# Lecture Notes: Designing a Minibinder Against a Bacillales EIIB Domain

## The target and its site

The target was the EIIB subunit of a PTS transporter from Bacillales, possibly one domain of a longer protein. Subunits of this kind relay phosphoryl groups during bacterial sugar uptake. The binder was a minibinder of 90 residues. Every structure and every outcome below was computed; no laboratory measurement of binding supports any of them.

Target sequence: KKGGTASSEQPKSTVNEYDDKAAYYLKGLGSKENIKDVTNCTTRLRLTVNDESKVQDSSYFTHNQMAHGLVKSGKSVQVVVGMSVSQVREAFEHLVYEEER

Starting binder sequence: QEKYKKRKMPMYIPGEPDYPPVEYEVTDEMARIFNSQRKALKNNDLKAAEKAERQMRKAYKKDPESEDARNLYWAMEDAVLIFKKLRAQQ

Modelled complex:
């Protein structure tokens, strides 16, 4: 018979990783009020921001391997995420567009 | 000279699990350049991977209005970036 403690076999780090990355990027992009548009390509989260002065530099995004890099040109910002970008974008859009429930 | 065709490209990013092929509308030349980089990355040949990236950049610059060519080039650039980081950990 099993012991009295149930433990999860699923690695939660992958799901939490997408949420953690999305929240971290959003903070570095000047919070949701600074986000004008969100899309992605194969490996990059692509954003248009309202105020580029609120966007942190590349070292913020690459800190602790949160992203591989940052490409910025004016109000156009790209976060180099890797192949998990679709999952990260989904989490990111929930933070930006879907409010409290 | 070559026409753009829809192709499913088997993306390879070092250190990441396999991912379903990504659809790009690109020329046969761009597909050949991509395939050379994929082979180089699988063989741990950084110089060949960087050469393929430069070749793709040149191909993209000849037709900068193609979103898929740009996106493929960016993915190839990022693959090299990631590969370099993984090698530095060794």
């Amino acid at each position: 018979k099993k012991g009295g403690t149930a433990s999860s076999e699923q690695p939660k780090s992958t799901v939490n990783e997408y949420d953690d990355k999305a929240a971290y990027y959003l903070k570095g992009l000047g919070s949701k009020e600074n986000i004008k548009d969100v899309t992605n390509c194969t490996t990059r989260l692509r954003l248009t921001v309202n105020d580029e002065s609120k966007v942190q530099d590349s070292s913020y995004f690459t800190h602790n391997q949160m992203a591989h890099g940052l490409v910025k040109s004016g109000k156009s910002v790209q976060v180099v995420v890797g192949m998990s970008v679709s999952q990260v974008r989904e989490a990111f859009e929930h933070l930006v567009y879907e409010e409290e429930r | 000279q070559e026409k753009y065709k829809k192709r499913k490209m088997p993306m390879y990013i070092p250190g990441e699990p396999d991912y379903p092929p990504v659809e790009y509308e690109v020329t046969d030349e761009m597909a050949r350049i991509f395939n050379s980089q994929r082979k180089a990355l699988k063989n741990n040949d950084l110089k060949a991977a960087e050469k393929a990236e430069r070749q793709m950049r040149k191909a993209y610059k000849k037709d900068p209005e193609s979103e898929d060519a740009r996106n493929l080039y960016w993915a190839m650039e990022d693959a090299v970036l990631i590969f370099k980081k993984l090698r530095a950990q060794q």

The target's site combined strand residues (Arg44, Arg46, His68, Gln78 and Val80) with loop residues, among them Cys41, Thr42, Thr43 and Met83. It therefore offered positive charge in one area, small polar groups in another, and an exposed greasy side chain at Met83. The starting binder met it with an N-terminal loop and with its third helix. Each variant below was compared with the parent sequence, meaning the best design up to that point.

## The loop over Met83 and the face of helix 3

The first variant carried three mutations: Met11 to Asn, Ile13 to Gly and Ile82 to Val. In the parent sequence, the binder's Met11 lay against the target's Thr42 and Met83, Ile13 also covered Met83, and Ile82 on helix 3 rested on His68. Predicted binding affinity following these changes turned out much lower, so the parent sequence was kept. The model gave no dependable pose, so the new contacts could not be read. A likely factor was the loss of greasy surface over Met83, since Asn is polar and Gly has no side chain.

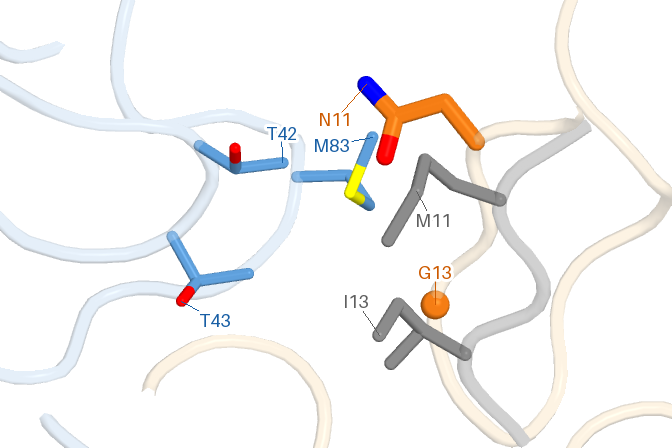
Close-up of Met11 to Asn and Ile13 to Gly, laid onto the earlier pose, with the old side chains in gray, the new ones in orange and the target's Thr42, Thr43 and Met83 in blue. These views use one predicted model apiece and draw its polar contacts as dashes; the text goes by what most predictions agree on, which may be fewer bonds.

The second variant combined Glu16 to Ser, Trp74 to Gln and Asp78 to Ile. The loop residue Glu16 had packed against the target's Gly82 and Met83 and hydrogen-bonded to the backbone of Met83. Trp74 had covered Arg44, Arg46 and Gln78, while Asp78 had paired with Arg44, hydrogen-bonded to Thr43 and touched Val80. The triple substitution was predicted to reduce affinity for the target sharply, and the parent sequence stayed in place. Again no trustworthy pose emerged. Ile cannot form a salt bridge with an arginine, which may have contributed, but the three mutations could not be separated.

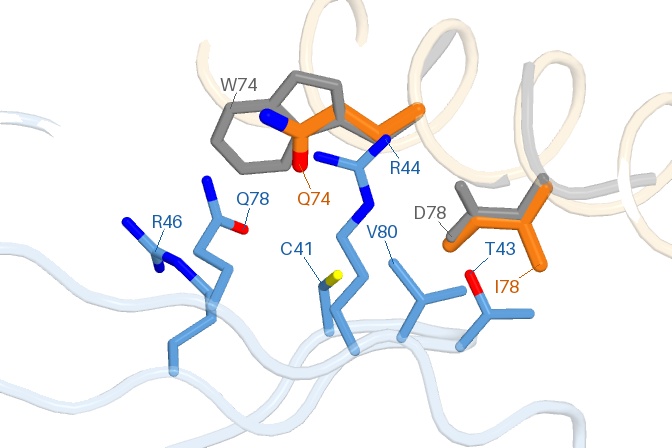
Close-up of Trp74 to Gln and Asp78 to Ile, laid onto the earlier pose, near the target's Cys41, Thr43, Arg44, Arg46, Gln78 and Val80.

The third variant brought together Glu16 to Ile, Asn71 to Asp and Asp78 to Tyr. Glu16 and Asp78 held the contacts just described, and Asn71, on the same helix, packed against the target's Cys41. When this combination was modeled, the complex with the target was strongly destabilized, and the parent sequence was not replaced. The binder's placement was too uncertain to assign contacts. Two of the mutations removed a negative charge, and the one at position 78 had faced Arg44, so lost charge pairing was a plausible cause.

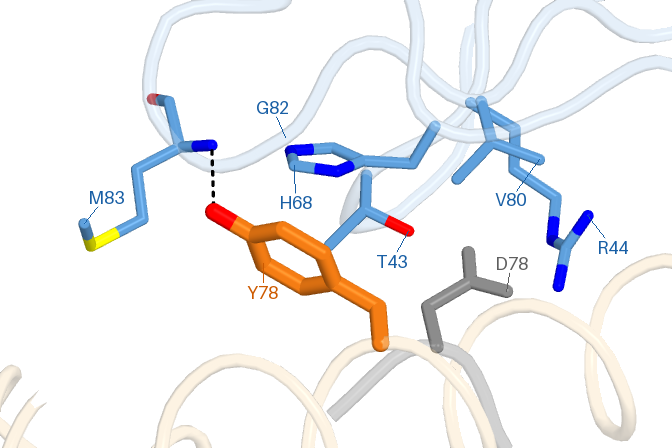
Close-up of Asp78 to Tyr, with the target's Thr43, Arg44, His68, Val80, Gly82 and Met83.

The fourth variant changed helix 3 alone: Asp78 to Leu, Leu81 to His and Lys85 to Ser. Besides Asp78 with its Arg44 salt bridge, this affected Leu81, which packed on the target's His68, and Lys85, which hydrogen-bonded to the backbone of His68. Probably, the three mutations left the binder holding the target far less tightly, and the parent sequence carried on. No reliable pose was available. The changes put a greasy residue where a charge had been and a polar one where a greasy residue had been, a poor exchange on the evidence of the old contacts.

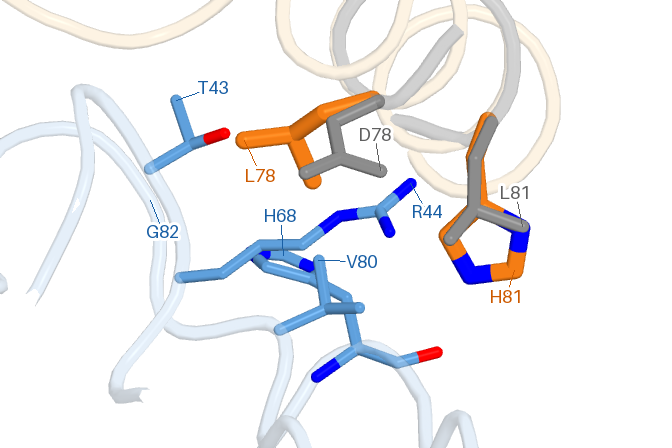
Close-up of Asp78 to Leu and Leu81 to His, laid onto the earlier pose, with the target's Thr43, Arg44, His68, Val80 and Gly82.

## The Arg44 salt bridge and the loop glutamate

The next variant paired Glu77 to Asn with Gln89 to Met. Glu77, on helix 3, formed a salt bridge with the target's Arg44, whereas Gln89, near the helix's end, made only marginal contact with Gln65. On this prediction, the two mutations would make binding much weaker, and the parent sequence was retained. The new pose could not be trusted. Asn carries no charge, so losing the salt bridge was the likelier problem, though Gln89 to Met was never tested separately.

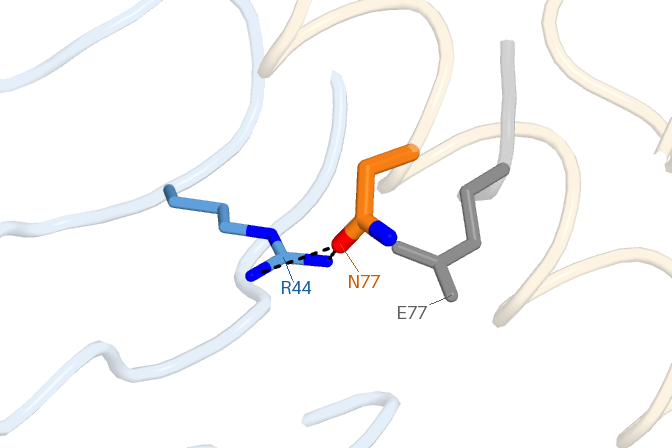
Close-up of Glu77 to Asn beside the target's Arg44.

Another variant joined Ile13 to Gly with Asp78 to Glu. Ile13 covered the target's Met83 from the loop, and Asp78 served Arg44 and Thr43 from the helix. With both mutations in place, the target was predicted to be engaged far worse than by the parent sequence, which remained the reference. Contacts could not be assigned. Glu keeps the negative charge of Asp but is longer, and Gly leaves Met83 without a side chain to pack on; either change could have been responsible.

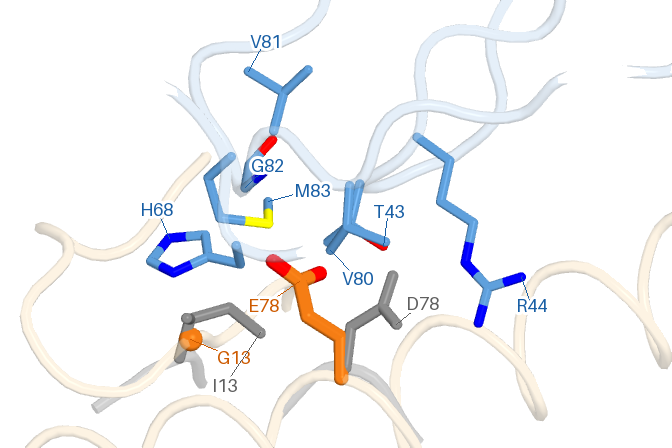
Close-up of Ile13 to Gly and Asp78 to Glu, laid onto the earlier pose, with the target's Thr43, Arg44, His68, Val80, Val81, Gly82 and Met83.

The seventh variant held Glu16 to Ala and Ile82 to Phe. Glu16 had its packing and hydrogen bond at the target's Met83, and Ile82 rested on His68. Predicted binding affinity following this pair of mutations turned out much lower, leaving the parent sequence unchanged. The model was not confident of any pose. Ala cannot make a side-chain hydrogen bond, and Phe is bulkier than Ile, so both changes were suspects.

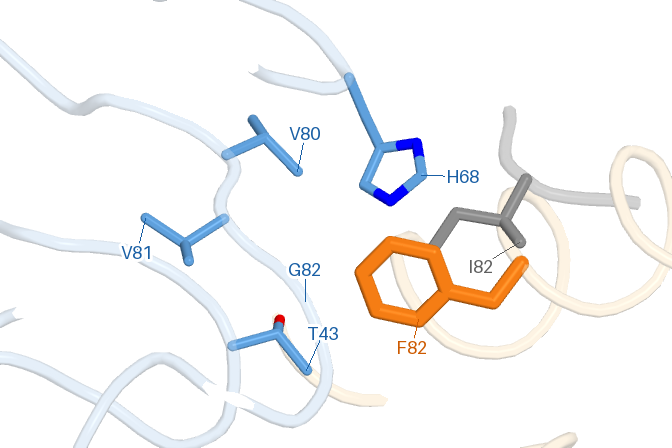
Close-up of Ile82 to Phe, with the target's Thr43, His68, Val80, Val81 and Gly82.

The eighth variant set Glu16 to Asp beside Trp74 to Val. The parent's Glu16 reached the backbone of the target's Met83, and its Trp74 lay across Arg44, Arg46 and Gln78. The double substitution was predicted to reduce affinity for the target, plainly though less drastically than the earlier changes, and the parent sequence stood. This time the model showed a different pose, in which Asp16 hydrogen-bonded to Thr42 and Val74 packed on His68. Asp is shorter than Glu and Val much smaller than Trp, so the old contacts may simply have been out of reach.

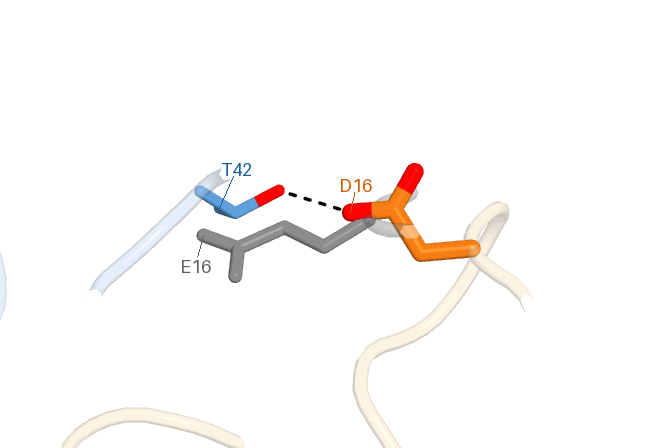
Close-up of Glu16 to Asp near the target's Thr42, with the old binder laid onto the new pose.

## Helix 3 beside Cys41, Thr42 and the arginines

The ninth variant combined Asn71 to Asp with Trp74 to Glu. Asn71 packed on the target's Cys41, and Trp74 covered Arg44, Arg46 and Gln78. When the pair was modeled, the complex with the target was stabilized, and this variant became the new parent sequence. Asp71 kept its packing on Cys41 and added a salt bridge with Arg46; Glu74 packed on Arg44 and also formed a salt bridge with Arg46. Negative side chains facing positive ones probably explained the gain, although the share of each mutation was unknown.

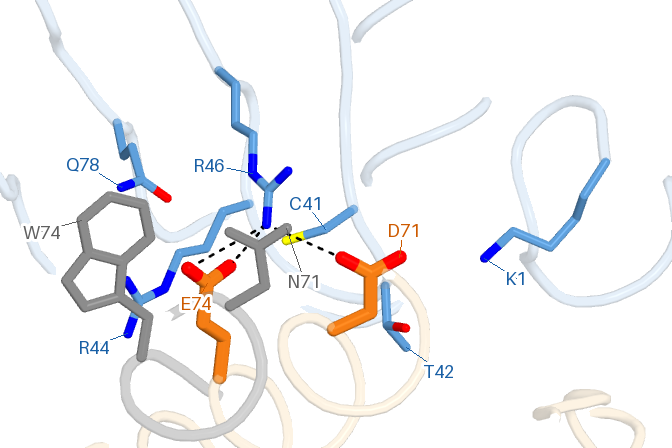
Close-up of Asn71 to Asp and Trp74 to Glu, with the target's Lys1, Cys41, Thr42, Arg44, Arg46 and Gln78.

On this new parent, the tenth variant introduced Glu16 to Asp, Tyr19 to Phe and Glu74 to Arg. Glu16 still worked at the target's Met83, Tyr19 in the loop packed on Gln10, Pro11 and Met83, and Glu74 had its contacts with the two arginines. Probably, these mutations left the binder holding the target much less tightly, so they were dropped. No firm pose was found. Arg at position 74 would place like charge near Arg44 and Arg46, a reasonable suspect among the three.

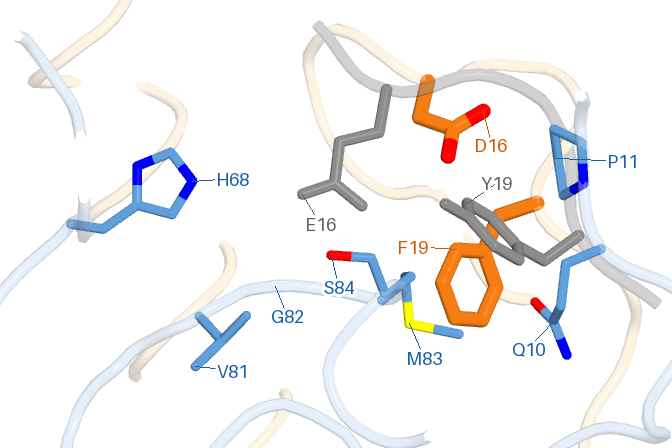
Close-up of Glu16 to Asp and Tyr19 to Phe, laid onto the earlier pose, with the target's Gln10, Pro11, His68, Val81, Gly82, Met83 and Ser84.

The eleventh variant paired Tyr19 to Phe with Ile82 to Val. Tyr19 touched the target's Gln10, Pro11 and Met83, and Ile82 touched His68. On this prediction, the two mutations would make binding essentially no different, and the parent sequence was kept. Phe19 still packed on Met83, though no longer on Gln10 or Pro11, and Val82 still packed on His68. Both replacements stayed hydrophobic, which fits the small effect.

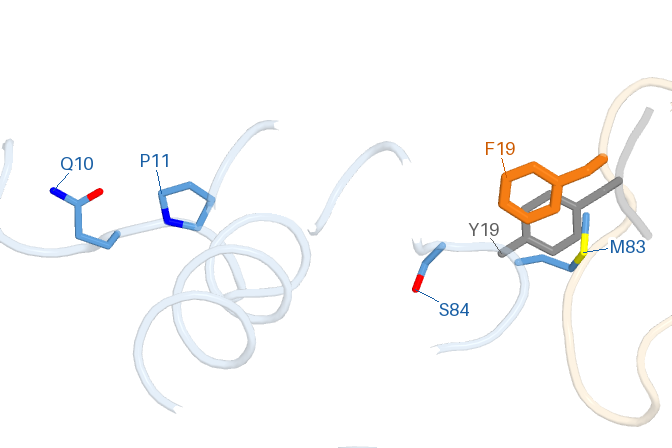
Close-up of Tyr19 to Phe, with the target's Gln10, Pro11, Met83 and Ser84.

The twelfth variant changed two helix 3 alanines, Ala69 to Val and Ala75 to Val. Ala69 had no steady contact with the target, while Ala75 packed on Thr42. With both mutations in place, the target was predicted to be engaged better than by the parent sequence, and the variant took over that role. Val75 kept its place on Thr42, and Val69 still touched nothing steadily. Nearby, the binder's Asp71 gave up its salt bridge with Arg46 but gained packing on Thr42 and hydrogen bonds to that residue, including its backbone. The larger side chain at 75 may have helped; the contacts did not show what Val69 contributed.

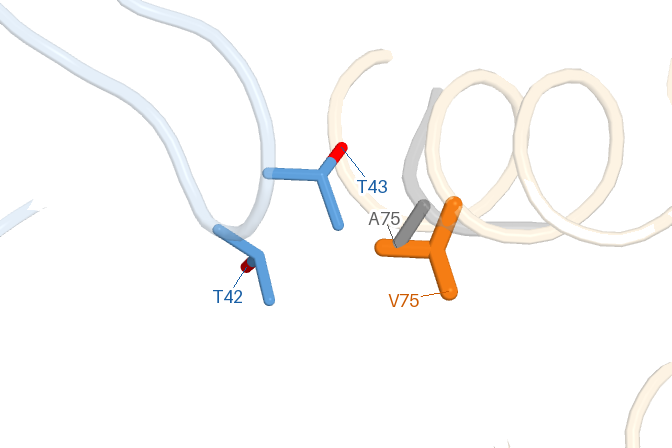
Close-up of Ala75 to Val, with the target's Thr42 and Thr43.

The thirteenth variant carried Ile13 to Met and Asp71 to Ala. Ile13 packed on the target's Met83, and Asp71 now packed on Cys41 and Thr42 while hydrogen-bonding to Thr42. Predicted binding affinity following these mutations turned out much lower, and the parent sequence was kept. Met13 still covered Met83, but Ala71 made no steady contact. Ala cannot replace the hydrogen bonds of Asp, so position 71 was the more likely source of the loss.

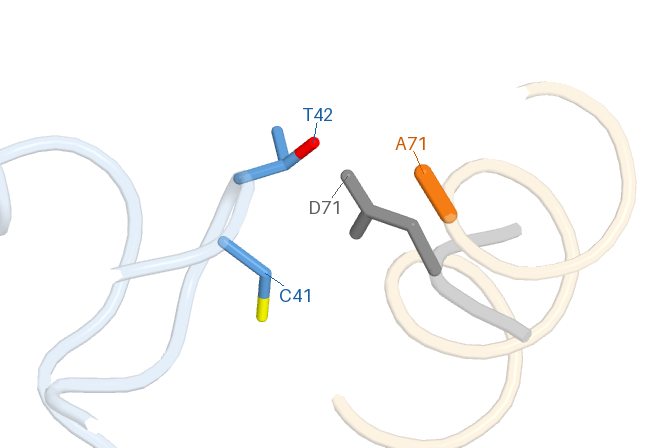
Close-up of Asp71 to Ala, with the target's Cys41 and Thr42.

## The loop at Met83 and the helix edge near Arg46

The next variant joined Arg70 to Gln with Phe83 to Leu, both on helix 3. Arg70 sat close to the target's Arg46, two like charges together, and the binder's Phe83 had no steady contact with the target. The double substitution was predicted to be roughly neutral with respect to affinity for the target, so the parent sequence did not change. Gln70 only grazed Arg46, and Leu83 remained without contact. Removing the like charge brought no visible gain here, perhaps because Gln70 formed no firm new contact.

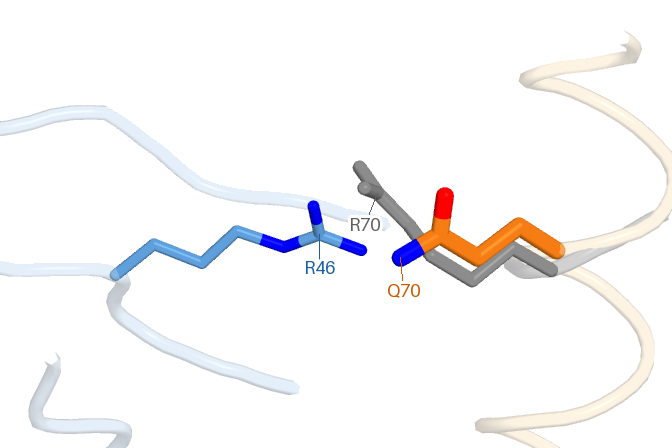
Close-up of Arg70 to Gln near the target's Arg46.

The fifteenth variant set Tyr19 to Ile alongside Arg70 to Gln. Tyr19 packed on the target's Met83, and Arg70 stood near Arg46. When the pair was modeled, the complex with the target was strongly destabilized, and the parent sequence was retained. The pose shifted: neither new residue held a steady contact, Met11 came away from Met83, and Glu16 lost its packing on Gly82 and its hydrogen bond to the backbone of Met83. The contacts recorded the loss of the loop's grip without showing what triggered it.

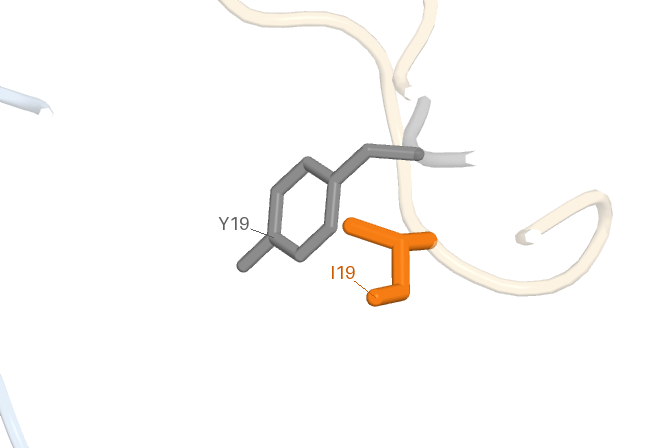
Close-up of Tyr19 to Ile, with the old binder laid onto the new pose and no target residue near enough to be drawn.

The sixteenth variant contained Met9 to Leu, Tyr19 to Ile and Arg70 to Gln. Met9, on the binder's first strand, had no steady contact with the target; Tyr19 and Arg70 had the contacts given above. Probably, the three mutations left the binder holding the target more tightly, and this variant became the parent sequence. Ile19 packed on Met83, Gln70 lightly touched Arg46, and the binder's Pro17 gained packing on Met83, while Glu16 lost its contact with Gly82. Only Met9 to Leu separated this variant from the previous one, so the reversal depended on it, yet no contact with the target explained why.

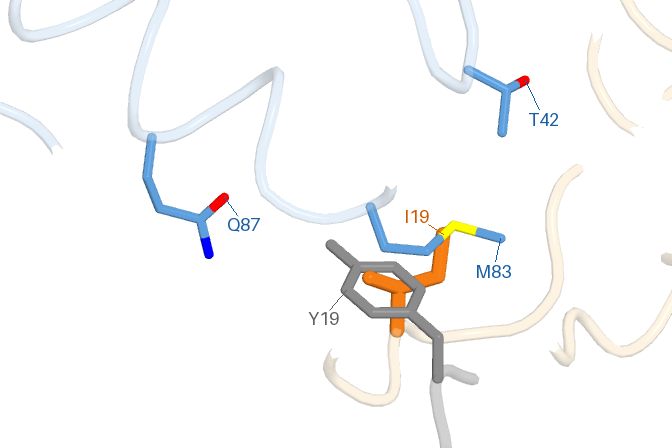
Close-up of Tyr19 to Ile, with the target's Thr42, Met83 and Gln87.

The seventeenth variant combined Ile13 to Val with Glu74 to Gln. Ile13 packed on the target's Met83, and Glu74 packed on Arg44 and formed salt bridges with both Arg44 and Arg46. On this prediction, the mutations would make binding about the same, and the parent sequence was not replaced. Val13 still covered Met83, and Gln74 still packed on Arg44 while hydrogen-bonding to Arg46 and Gln78. The new hydrogen bonds may have offset the lost salt bridges.

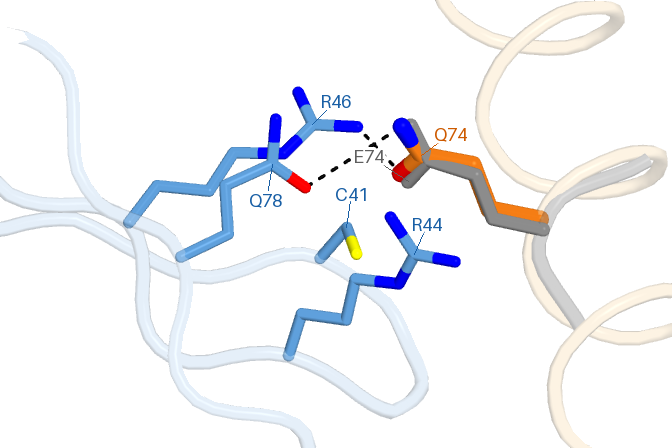
Close-up of Glu74 to Gln, with the target's Cys41, Arg44, Arg46 and Gln78.

## The finished design

The best design overall was the sixteenth variant. It combined Met9 to Leu, Tyr19 to Ile, Ala69 to Val, Arg70 to Gln, Asn71 to Asp, Trp74 to Glu and Ala75 to Val, and was predicted to bind far better than the starting sequence.

Final binder sequence: QEKYKKRKLPMYIPGEPDIPPVEYEVTDEMARIFNSQRKALKNNDLKAAEKAERQMRKAYKKDPESEDVQDLYEVMEDAVLIFKKLRAQQ

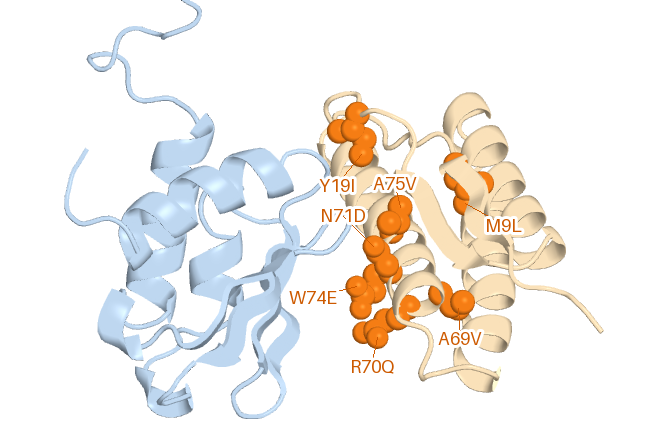
The whole final complex, with the target in pale blue, the binder in pale orange and the side chains that differ from the start as orange spheres.

## What this target wants from a binder

The predictions favored acidic side chains on helix 3 opposite the target's Arg44, Arg46 and neighboring threonines. Asp78 looked the least replaceable: Ile, Tyr, Leu and even Glu all accompanied large predicted losses, though always with other mutations. Glu77 suited Arg44, on the evidence of one paired test. Asp71 served Cys41 and Thr42. Position 74 accepted Glu or, in the improved binder, Gln, whereas Arg there coincided with a large loss and is best avoided.

Around the target's Met83, the predictions favored a hydrophobic loop formed by Met11, Ile13, Pro17 and residue 19. Val was tolerated at 13, while both variants with Gly there fared badly. Phe was tolerated at 19, but Ile did well only with Leu9 present. Glu16 added a hydrogen bond to the Met83 backbone, and every variant that changed it, even to Asp, was predicted to bind worse, though never as a single mutation.

Against His68, Leu81 and either Ile or Val at 82 fitted well, with Lys85 reaching the backbone; Val75 suited Thr42. What to avoid, then, is stripping the acids from helix 3, adding positive charge near the arginines, or thinning the greasy cover over Met83. Since every variant carried at least two mutations, these lessons remain inferences about positions, best checked with single changes.